Side-chain swaps in a minibinder against a DUF2493 domain

An isoleucine near the end of a helix sits at the centre of the site studied here, flanked by a leucine, two arginines and, on a nearby strand, a tryptophan. The target was a DUF2493 domain-containing protein from Eubacteriales, and the binder was a three-helix miniprotein of 64 residues. All structures and binding effects described here were computed, and none was measured.

Target sequence: MRVAVIGSRDICGLTPDFIIPYLPKNTTQLISGGAKGVDFLAQKVAEARSLPLLCLRPNYNRYGRRAPILRNYEICRHAELVLAFWNMNSPGTRSAILYCIRHGIPVRVIPVEK

Starting binder: MDEVDELFTLFPEYMNGFKEESPEERKEKGRRVMDKFDELENNYPDETVNEIFQEVIERYNDEQ

A model of the two together, with the target as the first chain:
Amino acid sequence: MRVAVIGSRDICGLTPDFIIPYLPKNTTQLISGGAKGVDFLAQKVAEARSLPLLCLRPNYNRYGRRAPILRNYEICRHAELVLAFWNMNSPGTRSAILYCIRHGIPVRVIPVEK
Amino acid sequence: MDEVDELFTLFPEYMNGFKEESPEERKEKGRRVMDKFDELENNYPDETVNEIFQEVIERYNDEQ
Repeated sequence: MRVAVIGSRDICGLTPDFIIPYLPKNTTQLISGGAKGVDFLAQKVAEARSLPLLCLRPNYNRYGRRAPILRNYEICRHAELVLAFWNMNSPGTRSAILYCIRHGIPVRVIPVEK
Repeated sequence: MDEVDELFTLFPEYMNGFKEESPEERKEKGRRVMDKFDELENNYPDETVNEIFQEVIERYNDEQ
């Protein structure tokens, strides 16, 4: 199963050990947005589970200020399941969750501390 | 608050259906959820819509 990990960039205290239990046992690939926050944790989880990691970074040159949200939509489209670690406030993560629902992409929302 | 009550029904139906559904069935359930969010966004401030979404998610997670 191809699993995306998305989430708010400003989450304190989130660790790979917190994320790992949410991964299905049949996970074959992780998908994330790059180098910071939840995306950095996705790299650590991929290493711990010996999983391939697909990193999709924003294309600011093409999309300007919309690049982060459009990249999140692309992440969701590559996934068979999206794990969204959401501080219950971030509009970017909310938009990605709603994108999954609108397009019939399986998503699990995990609330995390602000 | 008929749209809010409908979300408390429709959101779990979307979230619970992943294993046994066709992609078409899942998209239709997603469309129903999103129709209610679109109604809320048209009628309420964004902060209120976000609070409703938070409550929908929290109730679903508490019931798992």

Binder helices 1 and 2 surrounded the target's I101, while helix 3 lay across its W86, M88 and R94. Below, M1 and all residues numbered 80 or higher belong to the target, and the rest to the binder. Each mutant was made from, and compared with, the best design so far, called the template.

(1) The first mutant combined F18→W and F53→N. F18, in the binder's first loop, had rested on P106, and F53, in helix 3, on W86, R94, I97 and L98. The predicted effect was strongly negative. No reliable binding pose emerged, plausibly because a small, polar asparagine could not replace a ring covering so much nonpolar surface.

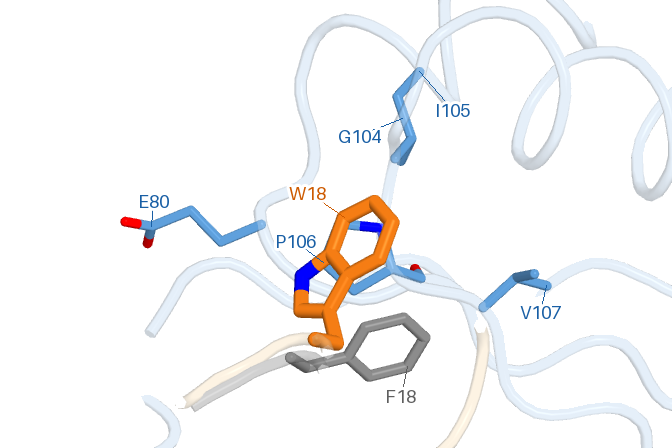
F18→W laid onto the template's pose near target P106 and V107, with the old side chain gray, the new one orange and target residues blue. Only one of the repeated predictions is pictured each time, with dashes for its possible hydrogen bonds; the description keeps to bonds found in a majority of the models.

(2) M15→L altered a helix 1 contact with V107, and R26→L replaced a helix 2 arginine that lay against G104 and P106 and hydrogen-bonded to the G104 backbone. Here the predicted effect was negative. L15 only grazed V107, while L26 kept the packing but had no side-chain donor for the hydrogen bond. Either loss may have mattered.

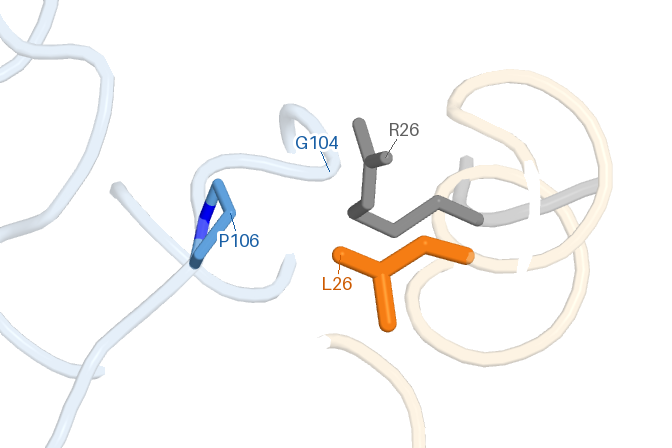
R26→L beside target G104 and P106.

(3) F11→Q and F37→Y changed the rings that met I101 from helix 1 and L98 from helix 2. A large negative effect was predicted. Y37 still lay on L98, but Q11 scarcely reached I101, and neighbouring Y14 lost both its hydrogen bonds. Removing a ring from the cluster around I101 probably loosened helix 1.

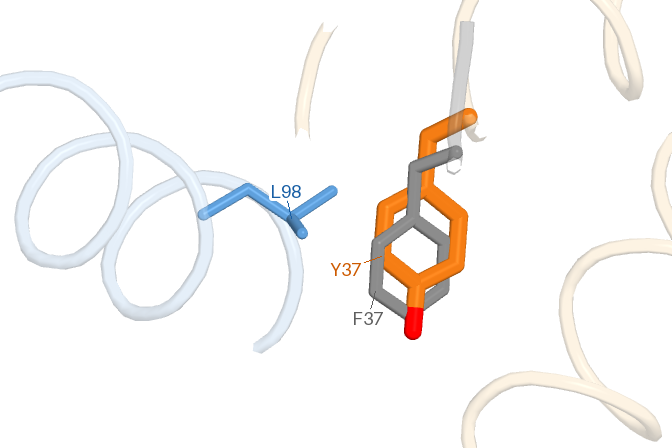
F37→Y beside target L98.

(4) This mutant carried F18→L, G30→S, D46→N and I57→M. F18 had touched P106, G30 had brushed I101, D46 had formed a salt bridge with R94, and I57 had packed against W86, M88 and V109. The prediction was sharply negative. The complex could not be modelled with confidence, leaving the cause unresolved.

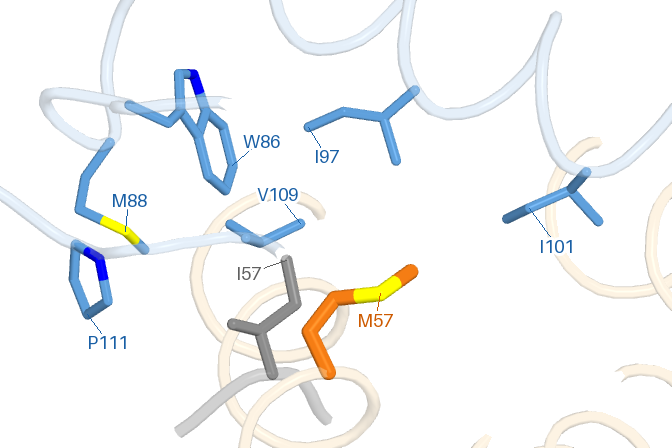
I57→M among target W86, M88 and V109.

(5) G30→Y and V33→I enlarged two helix 2 residues facing I101, which the glycine had skimmed and the valine had pressed against. Their predicted effect was heavily negative. No dependable pose was found. Glycine may let the two helices approach closely, in which case a tyrosine would wedge them apart.

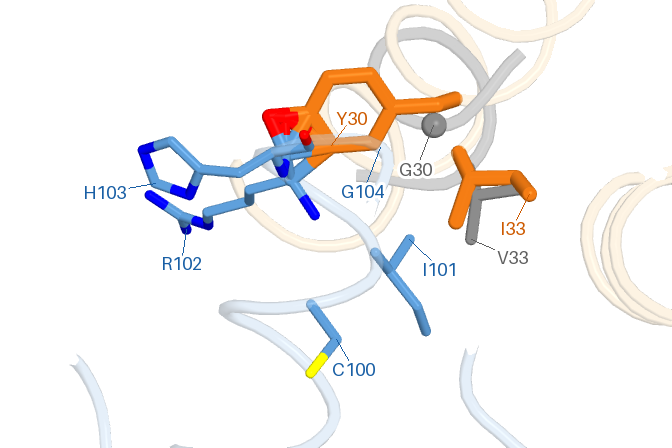
G30→Y and V33→I facing target I101, R102 and G104.

(6) M15→L, F18→Y and R26→S changed the residues contacting V107, P106 and G104, while R31→Y changed one with no regular partner. Predicted binding suffered a large negative effect. Without a credible pose, one can only suspect that several simultaneous changes along the target's G104–V107 stretch weakened that edge.

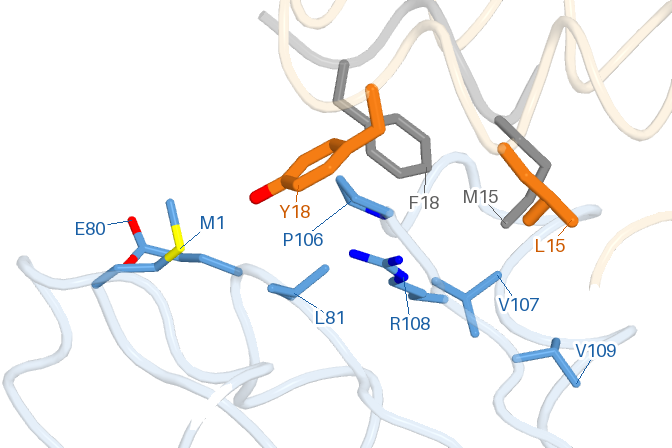
F18→Y and M15→L near target L81, P106 and V107.

(7) M15→E, R26→S, F37→I and N50→Q involved all three helices. The first three positions had met V107, G104 with P106, and L98, respectively; N50 had touched R94 and hydrogen-bonded to the M88 backbone. The predicted effect was markedly negative, and the binder's placement was uncertain. A charge facing nonpolar V107 was one possible liability among several.

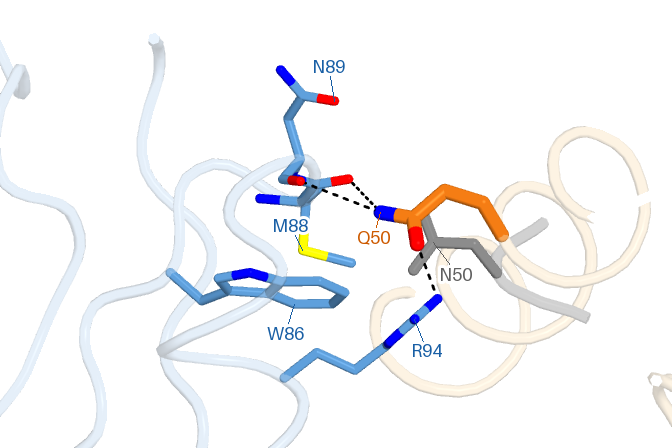
N50→Q near target W86, M88 and R94.

(8) R26→Y replaced the donor to the G104 backbone, and M34→W replaced a helix 2 methionine spanning L98, I101 and R102. The pair had a strongly negative predicted effect. Y26 packed without hydrogen-bonding, W34 missed I101, and both the F11 contact with I101 and the salt bridge from D38 to R102 disappeared. A rigid indole may fit poorly where flexible methionine had followed the surface.

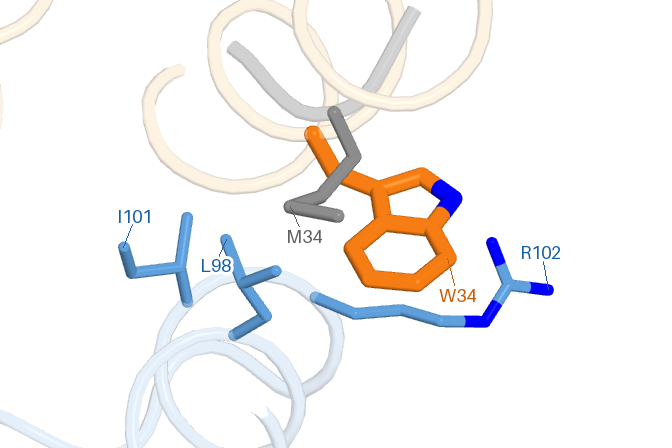
M34→W against target L98, I101 and R102.

(9) The next swaps were Y14→F, F18→P, Y44→H and Q54→R. Y14 had packed on I101 and G104 and hydrogen-bonded to the backbone of C100 and I105. F18 had touched P106, Y44 had no steady partner, and Q54 had bonded to the M88 backbone. The predicted effect was neutral, and the template stayed. F14 retained the packing, R54 retained the bond, and P18 made no lasting contact. Apparently neither the hydroxyl at 14 nor the ring at 18 was essential.

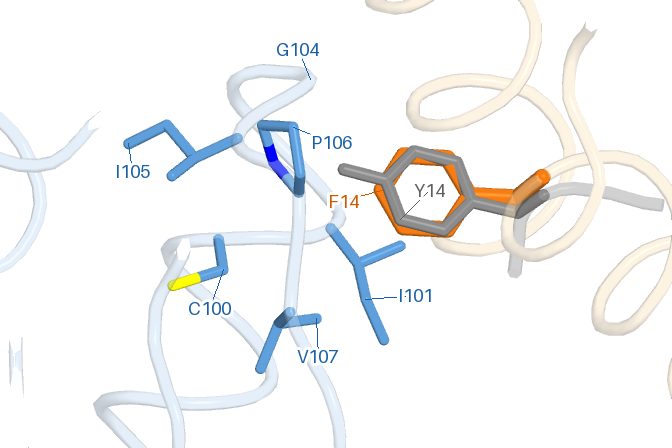
Y14→F near target C100, I101, G104 and I105.

(10) F11→Y and F37→Y added hydroxyls to the rings on I101 and L98. The predicted effect was positive, and this mutant became the template. Both rings kept their partners and made no new hydrogen bond to the target, so the contacts did not explain the gain. Since mutant 3 differed only at position 11, tyrosine was clearly preferred to glutamine there.

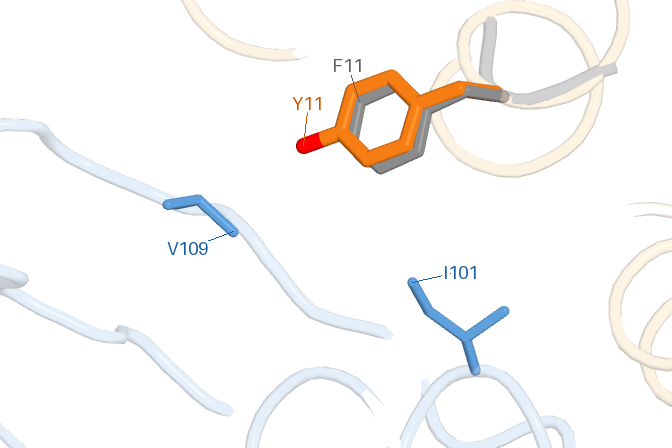
F11→Y near target I101 and V109.

(11) F18→L, R26→Q, M34→W and Q54→Y altered contacts with P106, G104, the L98–R102 helix face and M88, respectively. The effect on predicted binding was deeply negative. Y54 reached W86, P111 and the V112 backbone, and Y37 and E41 engaged R94. However, Q26 hardly met G104, and W34 and M15 both lost I101. Gains at the margin seemingly could not offset losses at the centre.

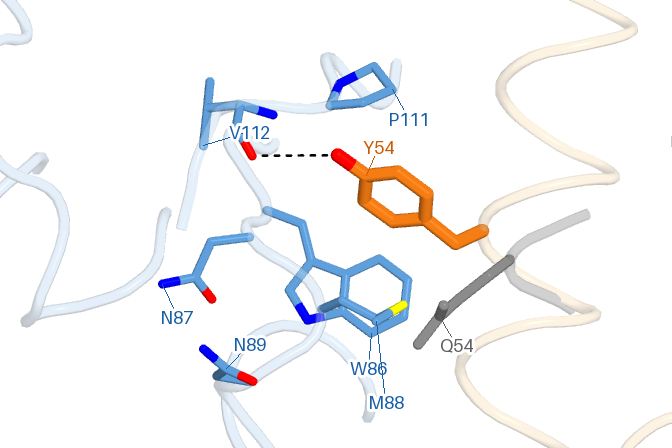
Q54→Y near target W86, M88, P111 and V112.

(12) Y14→F was combined with K19→L, N50→L and E58→R. Y14 had made its two backbone hydrogen bonds, loop residue K19 had no stable contact, N50 was now hydrogen-bonded to R94, and E58 had skimmed M88. A positive effect was predicted, and all four swaps entered the template. F14 stayed on I101 and G104, L50 settled against W86, and L19 and R58 lightly touched M1 and M88. Leucine against the indole was a plausible source of the gain, though it was not tested alone.

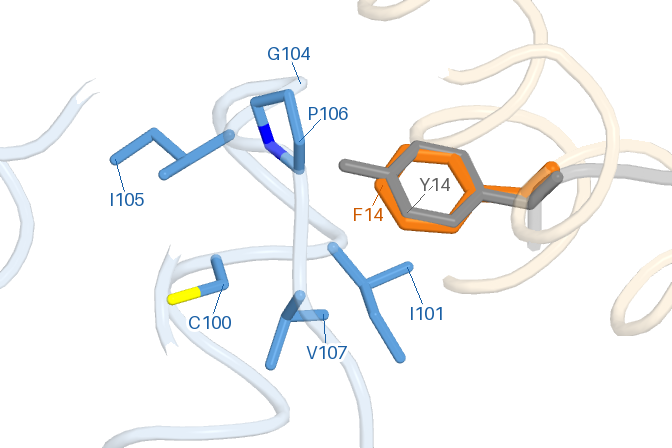
Y14→F alongside target I101, G104 and P106.

(13) D38→L and D46→G removed the acids paired with R102 and R94, while F53→Y and I57→L altered the two residues packed around W86 at mid-helix 3. The predicted effect proved severely negative. Both salt bridges vanished, Y53 held only W86, and L57 traded W86 for P111. Lost charge pairing and disturbed nonpolar packing could both have contributed.

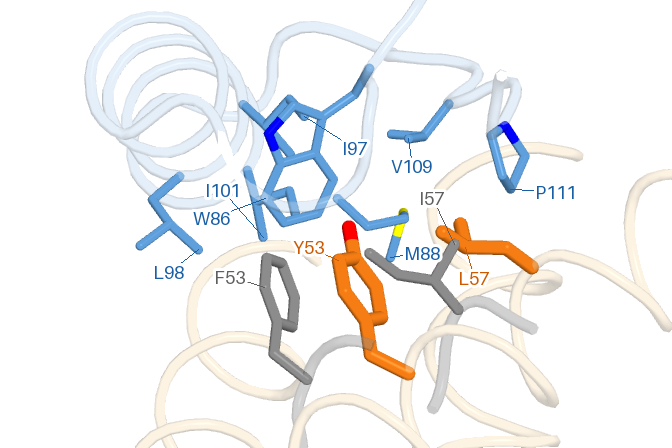
F53→Y and I57→L near target W86, I97, L98 and V109.

(14) E24→A changed a helix 2 residue without a regular partner, and I57→V shortened the side chain on W86, M88 and V109. Predicted binding was essentially unchanged, so neither swap was kept. V57 held M88 and V109 but left W86, and the D46 salt bridge lapsed, suggesting that both lost contacts were dispensable.

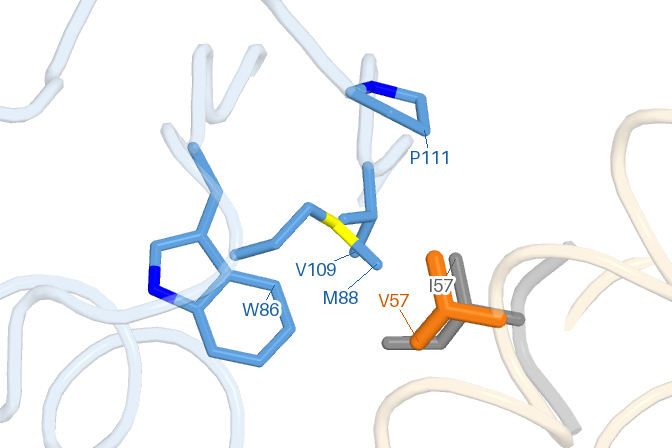
I57→V among target W86, M88 and V109.

(15) Y37→L and D38→P replaced adjacent helix 2 residues, the partners of L98 and R102. The calculation gave a large negative effect. L37 made only glancing contact with L98, P38 made none with the target, and Y11 and M15 slipped off I101. Besides removing the charge, proline probably distorted the helix.

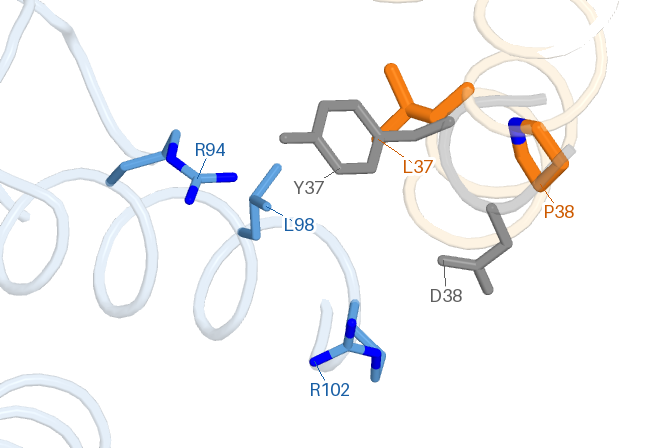
Y37→L and D38→P facing target R94, L98 and R102.

(16) F18→D and L19→F changed the first loop, where F18 now lay on M1, L81 and P106, and L19 grazed M1. The predicted effect was negligible, and the template was retained. Neither new residue held a contact, and the D46 salt bridge again lapsed. As in mutant 9, the ring at 18 appeared optional.

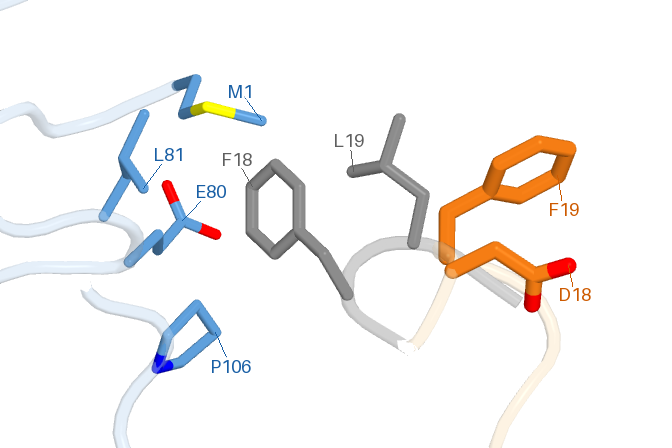
F18→D and L19→F near target M1, L81 and P106.

(17) F18→L changed the same loop contact, and F53→Y changed the ring on W86, R94, I97 and L98. Together they had a strongly negative predicted effect. L18 left the target as L19 moved onto M1 and P106, and Y53 lost I97. Because position 18 had tolerated proline and aspartate, the likelier cause was a hydroxyl pushed into the nonpolar patch at 53.

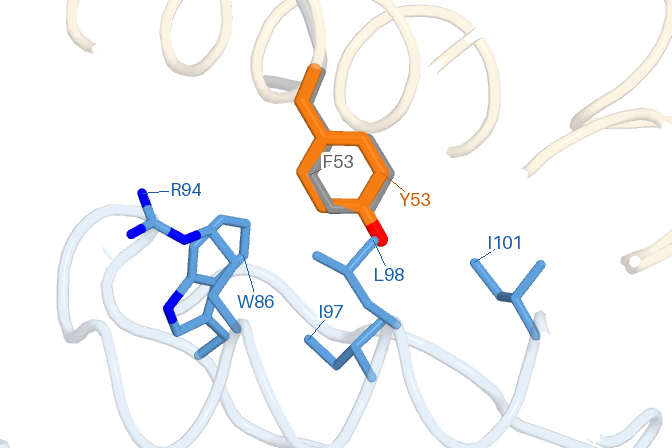
F53→Y among target W86, R94, I97 and L98.

(18) Y11→I, F14→W and M34→D changed three residues touching I101, and D38→Q neutralised the partner of R102. The predicted effect was negative by a wide margin. W14 spread from C100 to V107, but I11, D34 and M15 all missed I101, and Q38 made no steady contact. One broad ring seemingly could not replace the enclosure around I101.

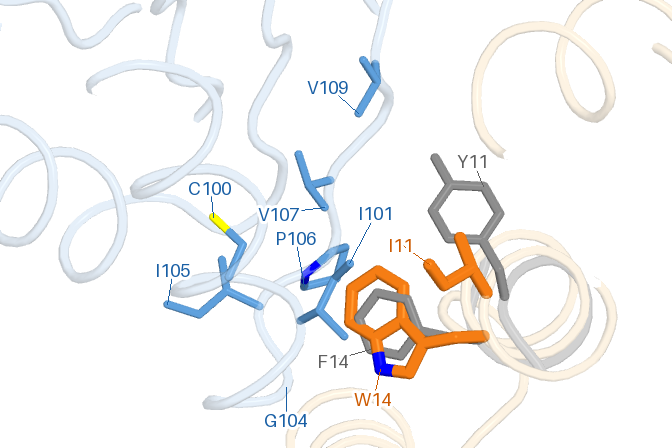
F14→W and Y11→I near target I101, P106 and V107.

(19) F18→W and I57→W enlarged the residues resting on M1, L81 and P106 and on W86, M88 and V109. The outcome was a negative predicted effect. W57 kept all three partners and W18 kept none, while Y11 and M15 left I101 and R26 lost its hydrogen bond. The added bulk may have shifted the whole binder.

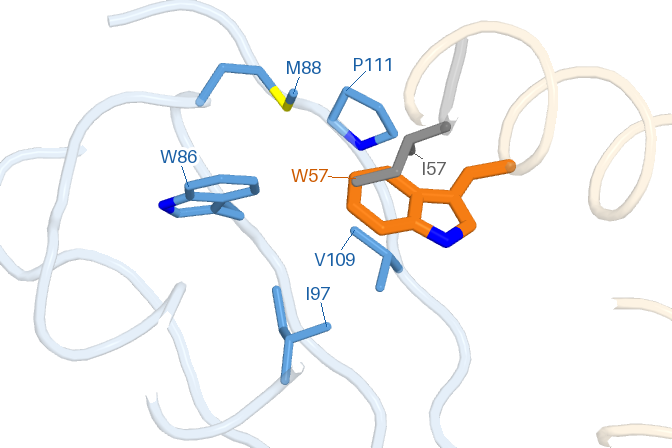
I57→W among target W86, M88 and V109.

The best design overall was mutant 12, carrying F11→Y, Y14→F, K19→L, F37→Y, N50→L and E58→R. Its predicted binding was far better than that of the starting design, and its interface was modelled with confidence.

Final binder: MDEVDELFTLYPEFMNGFLEESPEERKEKGRRVMDKYDELENNYPDETVLEIFQEVIRRYNDEQ

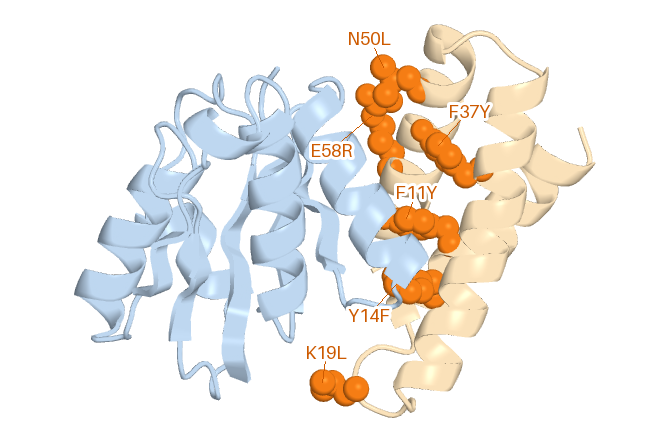
The whole final complex, with the target pale blue, the binder pale orange and side chains that differ from the start as orange spheres.

The predictions favoured a binder that enclosed the target's I101, using aromatic rings at 11 and 14, methionines at 15 and 34, valine at 33 and a close-fitting glycine at 30. They also favoured tyrosine at 37 on L98, and phenylalanine at 53 between W86, I97 and L98, supported by leucine at 50 and isoleucine or valine at 57. Among polar contacts, R26 on the G104 backbone and D38 on R102 appeared worth keeping, since every mutant replacing either was predicted to bind worse. The salt bridge from D46 to R94 and the packing at 18 seemed less important.

As swaps were always grouped, these preferences remain inferences. The changes the predictions suggested avoiding were polar groups at 53, loss of the ring at 11 or 37, tryptophan or aspartate at 34, proline within helix 2, and any added bulk that drew the binder away from I101.